Binder design against a Pithovirus lipocalin/cytosolic fatty-acid binding domain-containing protein

Target sequence: MSSVFLPSDYQGSWFEIGKYPVFYESFGPTCAYSVADYRYNRGEGGYINVLNTCYNQSGEAVNSILGIARPKNDLGQFKLHFFPESFAPYPTNPGDSSYNVLWTDYDNFSFVSDDDKRSFYVLSRKKDLSAQDYAFIRQKTVELGFNPSRLQYNFPPPPENPGVIGVR

Starting binder, an 80-residue minibinder: MSIIEEVRDAAKRSKSRLGLRDISELIFDASPDAEIAAQINRLSDGRYAVKVSVYEDGKETSHSLYIEKLGDNEVKVERI

Computed backbone of the complex, before any changes:
Amino acid sequence: MSSVFLPSDYQGSWFEIGKYPVFYESFGPTCAYSVADYRYNRGEGGYINVLNTCYNQSGEAVNSILGIARPKNDLGQFKLHFFPESFAPYPTNPGDSSYNVLWTDYDNFSFVSDDDKRSFYVLSRKKDLSAQDYAFIRQKTVELGFNPSRLQYNFPPPPENPGVIGVR
Amino acid sequence: MSIIEEVRDAAKRSKSRLGLRDISELIFDASPDAEIAAQINRLSDGRYAVKVSVYEDGKETSHSLYIEKLGDNEVKVERI
């Protein structure tokens, strides 16, 4: 981010609303959606405990991964570590990956990528988003230099002008 | 007390059903000041496969176990 990142305000739960598609294999559980839970710990330079939980179409949690995000700086750039490789051949990779908060307002949305800008994630404090929220997500995605047409949403967006119109 | 013993004791005190989220939070809470990496999977037989690593002073200690809640105040933990 271009301003100082506040880890204490970033804490709590975030729904993964959408992401750029990734190559995958039909090995692990298929997630209908994911929730990221962050806890800031002030020990030894500070770090974030990351708990990612996979939910199926029935809304049942089927997998969780707990990892560590260590800050590289105070601008929302982190070195992310999920462990262990020997337990699953899936996205829990050994070694370091990057987690960069591109923009957040802490209370509603967070937009996240890696150092190479190959990944892109849209996180929200709420699961049930309005058409206006999705319009904001598309606009912010463009402002951050990403293509909103590549986003795969975990929840179907409502029509941009739903049949129940109080706006325009 | 080890992280396994803390998780087992907390699981015994919880309600009669434990979901994957409940177990994940027990691990999350068991070492609030320690660096932890874990993976928890719900198995088809109703057990939870748990792998957890604790990082202290540059040292990693790993645990692999199954957890099953059998009823009120009854938990089976089997080290892998």

All structures and binding changes described here are computed predictions, not laboratory measurements.

1. What do the binder edits E35M, I36N and R42I do to the starting design, our first reference? All lie in strand 1, where Glu35 touches target Ile68 and forms a salt bridge with Arg70, Ile36 touches Leu66, and Arg42 forms a salt bridge with target Glu60 and pairs backbones with Val62. Prediction: The variant binds worse, so the reference stands. It cannot be placed reliably on the target. Removing two charge pairs and a hydrophobic contact may all contribute.

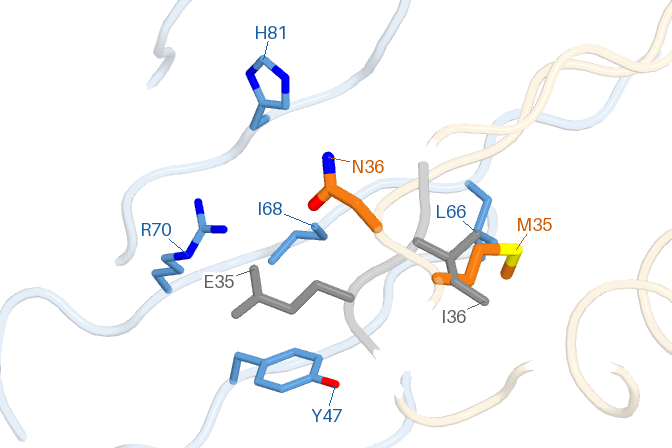
I36N and E35M laid onto the reference pose near target Leu66, Ile68 and Arg70, with old side chains gray, new ones orange and target residues blue. In every panel, a dashed line is a polar contact in that particular model; the text goes by what most predictions agree on, which may be fewer bonds.

2. How does the binder respond to I27D, R42F and K51R? Ile27 in helix 2 grazes target Leu66, Arg42 pairs with target Glu60, and Lys51 in strand 2 rests on target Phe87. Prediction: Binding weakens greatly, and the edits are dropped. The variant's position is uncertain. Plausible costs are a charge beside Leu66 and, again, removal of the Arg42 salt bridge.

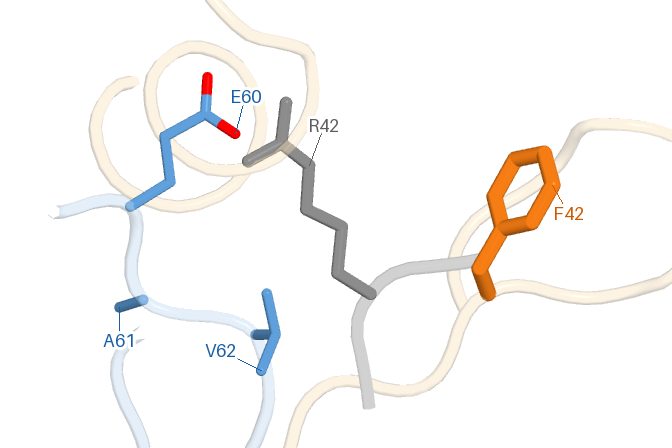
R42F laid onto the reference pose beside target Glu60, Ala61 and Val62.

3. What happens with A37I alone? Ala37, in strand 1, touches target Phe83. Prediction: The complex is stabilized, and this variant becomes the reference. Ile37 reaches target His81, Phe82, Pro84 and Phe87, while binder Ser62 gains a hydrogen bond to target Ser86. The larger hydrophobic side chain probably fills space along this aromatic-rich stretch that alanine leaves open.

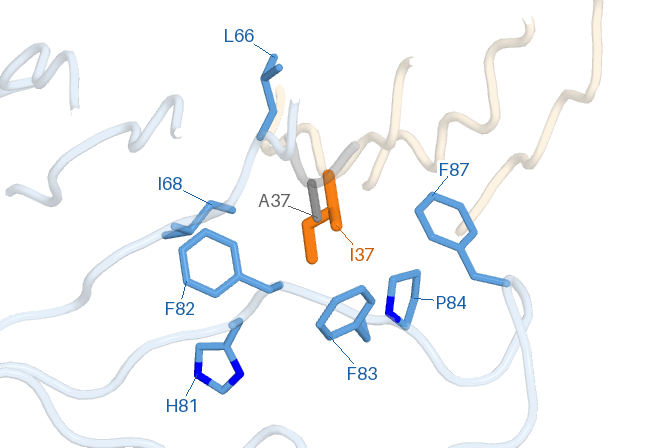
A37I with target His81, Phe82, Phe83, Pro84 and Phe87.

4. What follows from combining P32F, K51Q and L70V? Pro32 in helix 2 and Leu70 in strand 3 have no lasting target contact, while Lys51 touches target Phe87 and hydrogen-bonds to its backbone. Prediction: Binding strengthens greatly, and all three edits are carried forward. Phe32 lies against target Asn41 and makes a backbone hydrogen bond to it. Gln51 still touches Phe87, without the hydrogen bond, and Val70 stays clear of the target. Helix 2 also gains contacts, from Arg21 to target Thr53, Ile27 to Leu66 and Phe28 to Asp37. Replacing proline may let the helix settle better, though no edit can be credited individually.

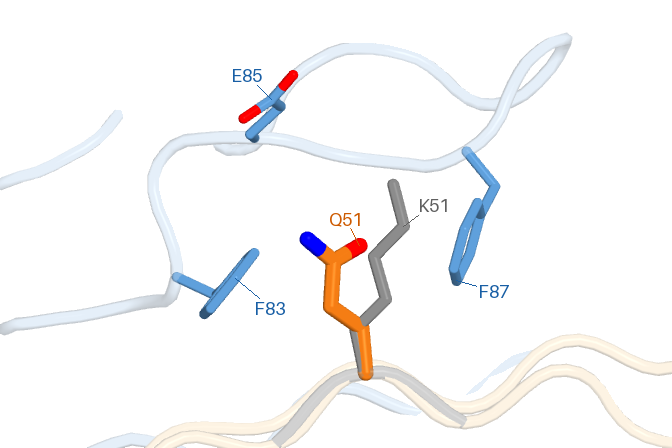
K51Q with target Phe83, Glu85 and Phe87.

5. What is the effect of F28R? From helix 2, Phe28 covers target Asp37, Tyr38, Arg39, Asn49, Val50, Leu51 and Leu66. Prediction: This edit destabilizes the complex and is set aside. Arg28 touches only Arg39, Asn49 and Leu66, and three hydrogen bonds elsewhere disappear. The likely costs are poorer coverage of a broad, partly hydrophobic patch and a positive charge close to that of target Arg39.

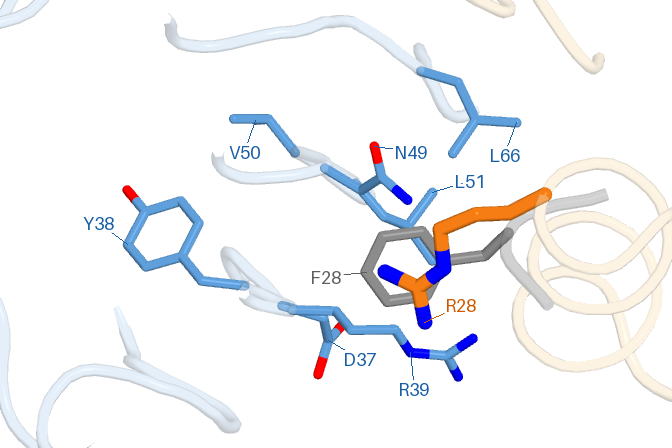
F28R with target Asp37, Arg39, Asn49, Leu51 and Leu66.

6. How does S24F affect the complex? Ser24, one helical turn before Phe28, touches target Leu51 and hydrogen-bonds to Ser64. Prediction: The variant binds much worse, leaving the reference unchanged. Phe24 touches Leu51 and Leu66 but cannot make the serine's hydrogen bond. Some contacts form elsewhere, including a salt bridge from binder Glu25 to target Arg39, yet the three helix contacts gained in variant 4 vanish. The ring may be too bulky for the helix to sit as before.

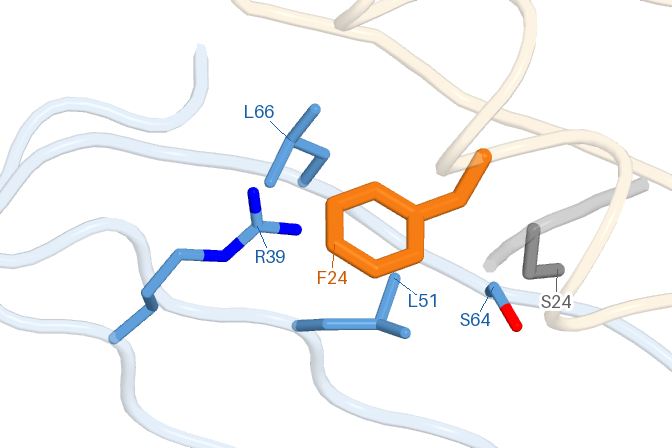
S24F with target Arg39, Leu51, Ser64 and Leu66.

7. What do I36T, A38K and N41Q do in strand 1? Ile36 brushes target Leu66, Gly67 and Ile68. Ala38 packs against Leu66 and pairs with its backbone, and binder Asn41 hydrogen-bonds to target Asn63. Prediction: The complex is strongly destabilized, and none of the edits is kept. No dependable binding arrangement emerges. A long, charged lysine might crowd the pairing between binder and target strands, but the other edits could also matter.

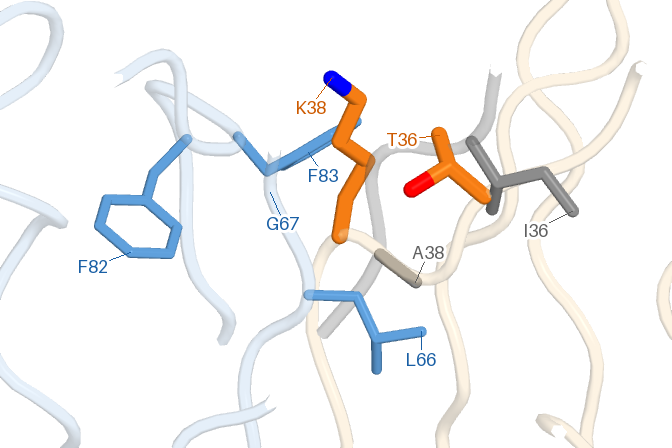
A38K and I36T laid onto the reference pose near target Leu66, Gly67 and Phe83.

8. What about A38R with I40L? Ala38 pairs with target Leu66, and Ile40 continues the pairing through backbone hydrogen bonds to target Asn63 and Ser64. Prediction: Binding is much weaker, so the reference stays. The model is unsure where this variant sits. Crowding at position 38 is again plausible, and leucine also favors a strand less than the beta-branched isoleucine does.

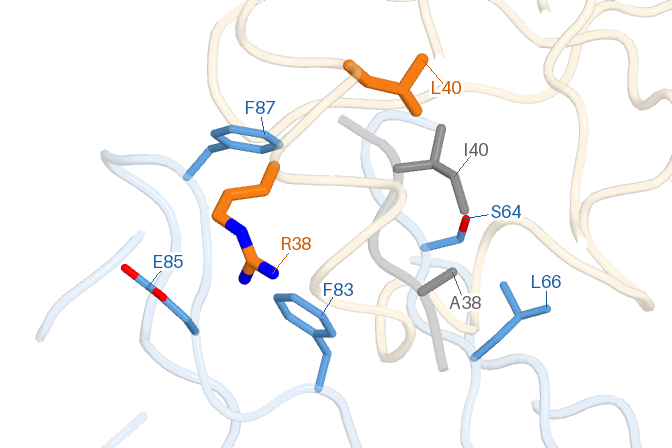
I40L and A38R laid onto the reference pose near target Ser64, Leu66 and Phe83.

9. What comes of D29Y and E35Q? Asp29 in helix 2 forms a salt bridge with target Arg39, and Glu35 forms one with Arg70 while touching Ile68. Prediction: The pair weakens binding and is discarded. Tyr29 leans on Arg39, while Gln35 hydrogen-bonds to target Glu44 and Arg70 and touches Tyr47 and Ile68. Binder Ile40 and Asn41 lose their hydrogen bonds to target Asn63. The new neutral contacts apparently do not make up for the combined losses.

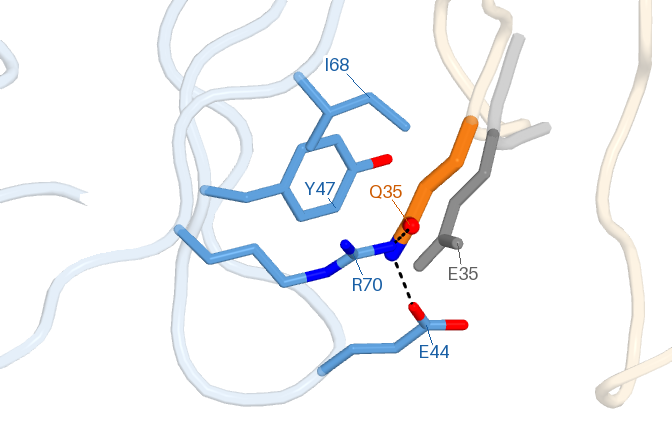
E35Q with target Glu44, Tyr47, Ile68 and Arg70.

10. How do R21N, E35K and I37Q fare together? Arg21 in helix 2 forms a salt bridge with target Asp37 and hydrogen-bonds to Thr53. Glu35 pairs with target Arg70, and Ile37 touches Phe82. Prediction: Binding is essentially unchanged, and the reference is retained. Asn21 hydrogen-bonds to target Tyr55. Lys35 finds a salt bridge with target Glu44, though it sits near the like charge of Arg70. Gln37 packs along target residues 82 to 84 and hydrogen-bonds to the backbone of His81 and Phe83. These replacements may offset the losses, suggesting that neither original salt bridge is indispensable.

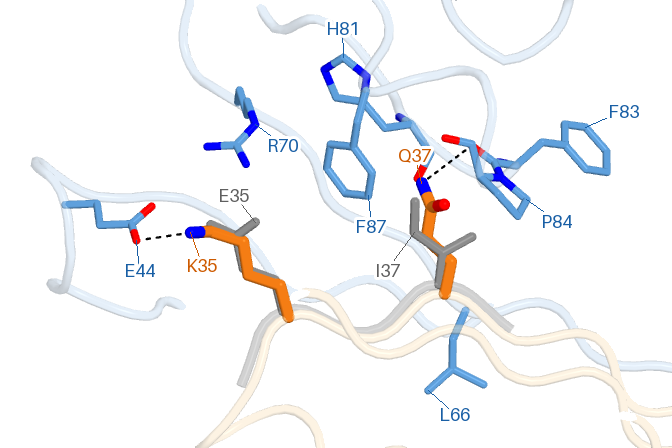
I37Q and E35K with target Glu44, Arg70, His81, Phe83 and Pro84.

11. What results from F32M, I40N and N41G? Phe32 contacts target Asn41, Ile40 bonds through its backbone to target Asn63 and Ser64, and binder Asn41 hydrogen-bonds to Asn63. Prediction: The variant binds far worse and is not adopted. Its placement is too uncertain to assign contacts. Asparagine and glycine are both poor strand formers, so together they may loosen the edge that pairs with the target.

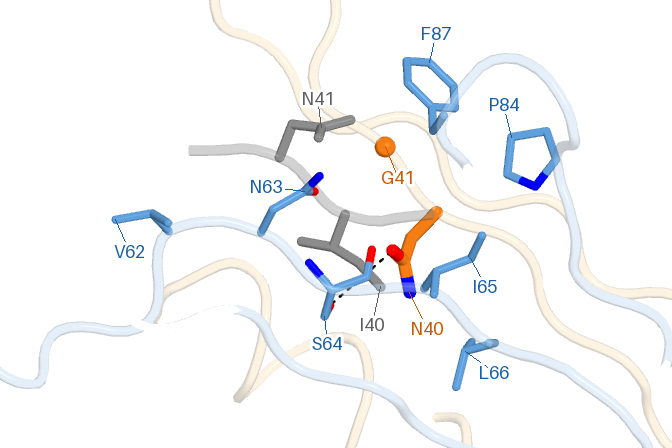
I40N and N41G with target Val62, Asn63, Ser64 and Ile65.

12. What changes with A11L and F32E? Ala11 in helix 1 has no persistent target contact, while Phe32 touches target Asn41 and makes a backbone hydrogen bond to it. Prediction: Binding strengthens, making this the new reference. Glu32 keeps that backbone bond and lies against target Arg39. Binder Glu60 gains hydrogen bonds to the backbone of target Glu85 and Ser86, although Ser24 loses its bond to Ser64. A negative charge may suit the surroundings of Arg39, but no salt bridge from Glu32 appears here. Leu11 stays off the target and could act through the binder's fold.

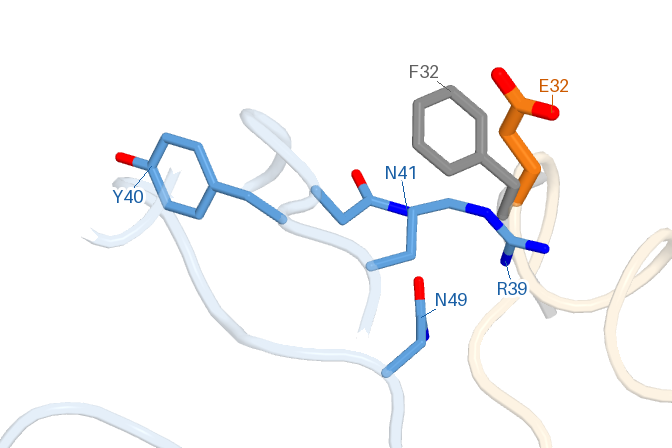
F32E with target Arg39, Tyr40, Asn41 and Asn49.

13. What does F28L do? Phe28 still spans the patch from target Asp37 and Arg39 to Leu51 and Leu66, with a backbone hydrogen bond to Arg39. Prediction: The complex becomes less stable, so Phe28 is kept. Leu28 reaches only Arg39 and Leu51, and binder Ile27 loses touch with Leu66, although Glu32 gains a salt bridge to Arg39. Taken with F28R, this suggests that the patch needs the ring's broad, flat surface and that hydrophobicity alone is insufficient.

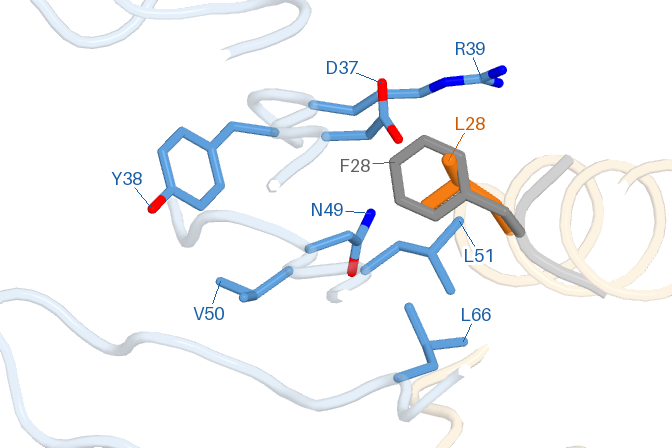
F28L with target Asp37, Arg39, Asn49, Leu51 and Leu66.

14. What is the outcome of L20W with Y55H? Leu20 in helix 2 lies along target Ala61, Val62, Asn63 and Ser64, and binder Tyr55 in strand 2 touches target Glu85. Prediction: These edits greatly weaken binding and are left behind. Trp20 keeps the leucine's contacts and adds a hydrogen bond to Ser64, but neighboring Arg21 loses target Asp37, Thr53 and Ala61. His55 makes no consistent contact. The bulky tryptophan may displace Arg21, though the change at position 55 could share the cost.

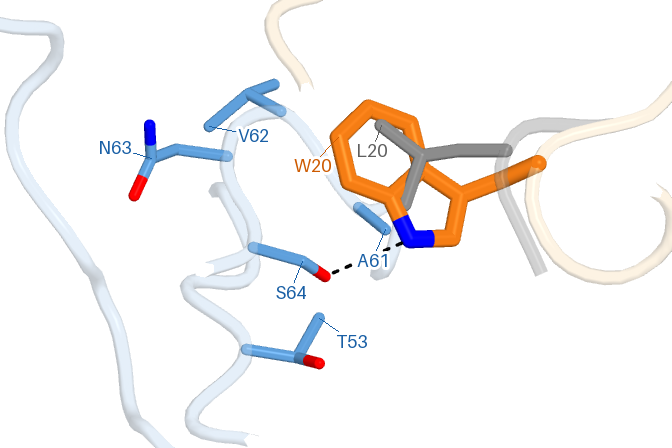
L20W with target Thr53, Ala61, Val62, Asn63 and Ser64.

15. Where do I27T, E32D and S53A lead? Ile27 touches target Leu66, Glu32 contacts target Arg39 and Asn41, and Ser53 in strand 2 only skims target Pro84. Prediction: The complex is much less stable, and the reference holds. No trustworthy pose is found. Threonine offers Leu66 less hydrophobic surface, and aspartate is shorter and less suited to a helix than glutamate, so either could contribute.

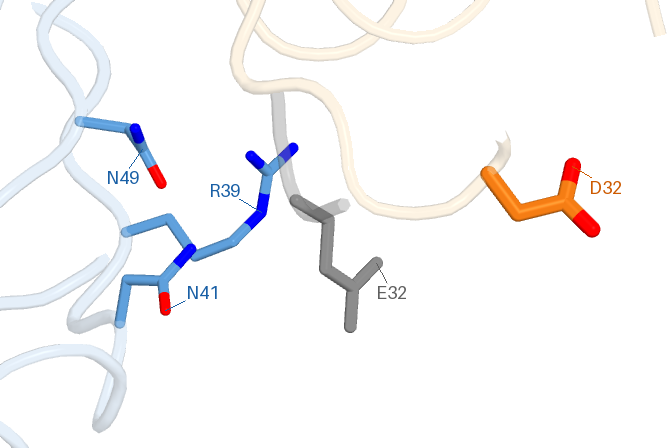
E32D laid onto the reference pose near target Arg39, Asn41 and Asn49.

16. What happens with S14A, E32P and R79I? Ser14 in a loop and Arg79 in strand 4 make no regular target contact, while Glu32 rests on target Arg39 and bonds through its backbone to Asn41. Prediction: Binding falls sharply, and the variant is passed over. Pro32 keeps the backbone bond but leaves Arg39, and Ala14 and Ile79 stay off the target. Binder Arg21 loses target Thr53 and Ala61, and Phe28 loses Asp37. This partly reverses the gains of variant 4, hinting that proline alters how helix 2 sits, though the other edits could affect the fold.

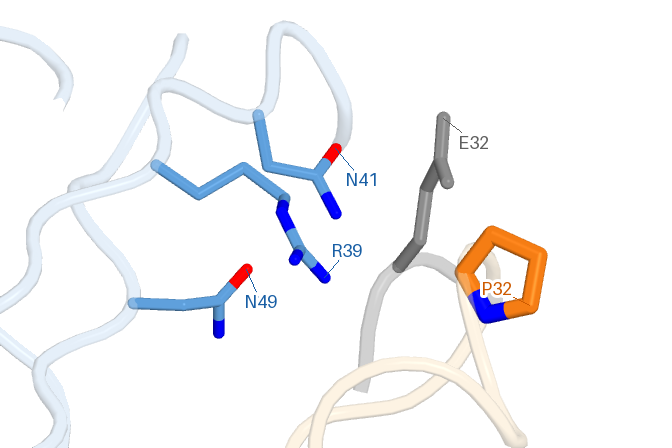
E32P with target Arg39, Asn41 and Asn49.

17. How does the binder take E32D, E35K and A38V? Glu32 contacts target Arg39 and Asn41. Glu35 touches target Tyr47 and Ile68 and pairs with Arg70, and Ala38 sits against Leu66, backbone to backbone. Prediction: The variant binds far worse and does not replace the reference. Its binding geometry is unresolved. Since Lys35 is tolerated in variant 10, albeit with different partner edits, the shorter Asp32 or bulkier Val38 seems the likelier cause.

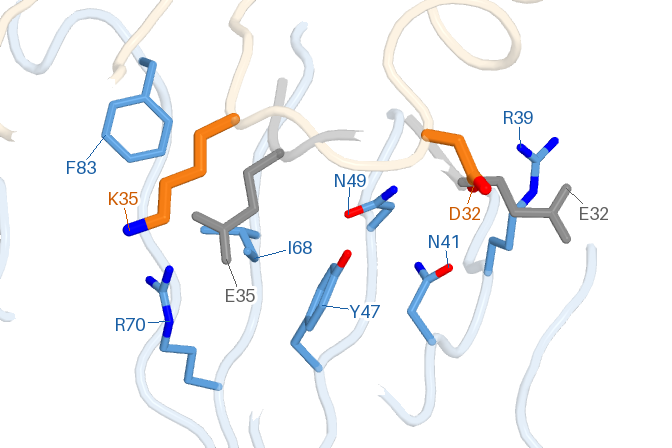
E35K and E32D laid onto the reference pose near target Arg39, Asn41, Tyr47, Ile68 and Arg70.

The best design overall is variant 12, which differs from the start by A11L, P32E, A37I, K51Q and L70V. It is predicted to bind far better than the starting binder, with a confidently modelled interface.

Final sequence: MSIIEEVRDALKRSKSRLGLRDISELIFDASEDAEIIAQINRLSDGRYAVQVSVYEDGKETSHSLYIEKVGDNEVKVERI

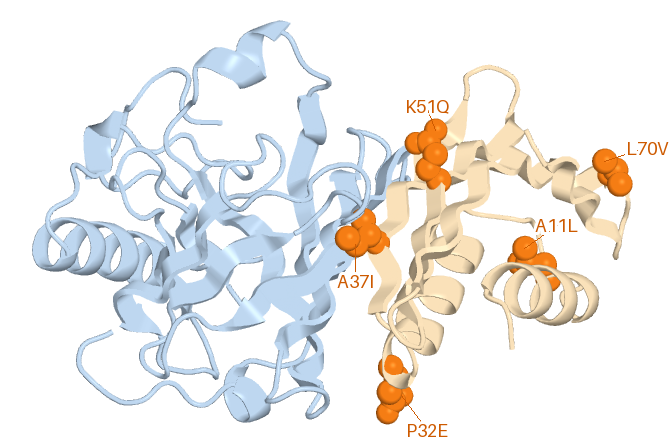
The whole final complex, with the target pale blue, the binder pale orange and side chains that differ from the start as orange spheres.

The predictions favor a binder that lays a helix across the target's strands and pairs a strand with target residues 62 to 66. On the helix, the single edits support an aromatic Phe28 over target Arg39, Leu51 and Leu66, and a small side chain at position 24. Evidence from combined edits, which is less certain, favors hydrophobic Leu20 and Ile27, with acidic Asp29 and Glu32 near target Arg39.

On the strand, the predictions favor isoleucine over alanine at position 37, against target His81 to Phe83, though glutamine may also serve. More tentatively, they favor a small Ala38, a strand-forming Ile40, Asn41 bonded to target Asn63, and Arg42 opposite target Glu60. Binder Arg21 and Glu35 pair with target Asp37 and Arg70, but can be exchanged in at least one combination that supplies other polar contacts.

The predictions argue against arginine or leucine at position 28 and a bulky ring at 24. Larger side chains at 20 or 38, poor strand formers at 40 and 41, and proline or aspartate at 32 are also best avoided, although none of these is tested alone.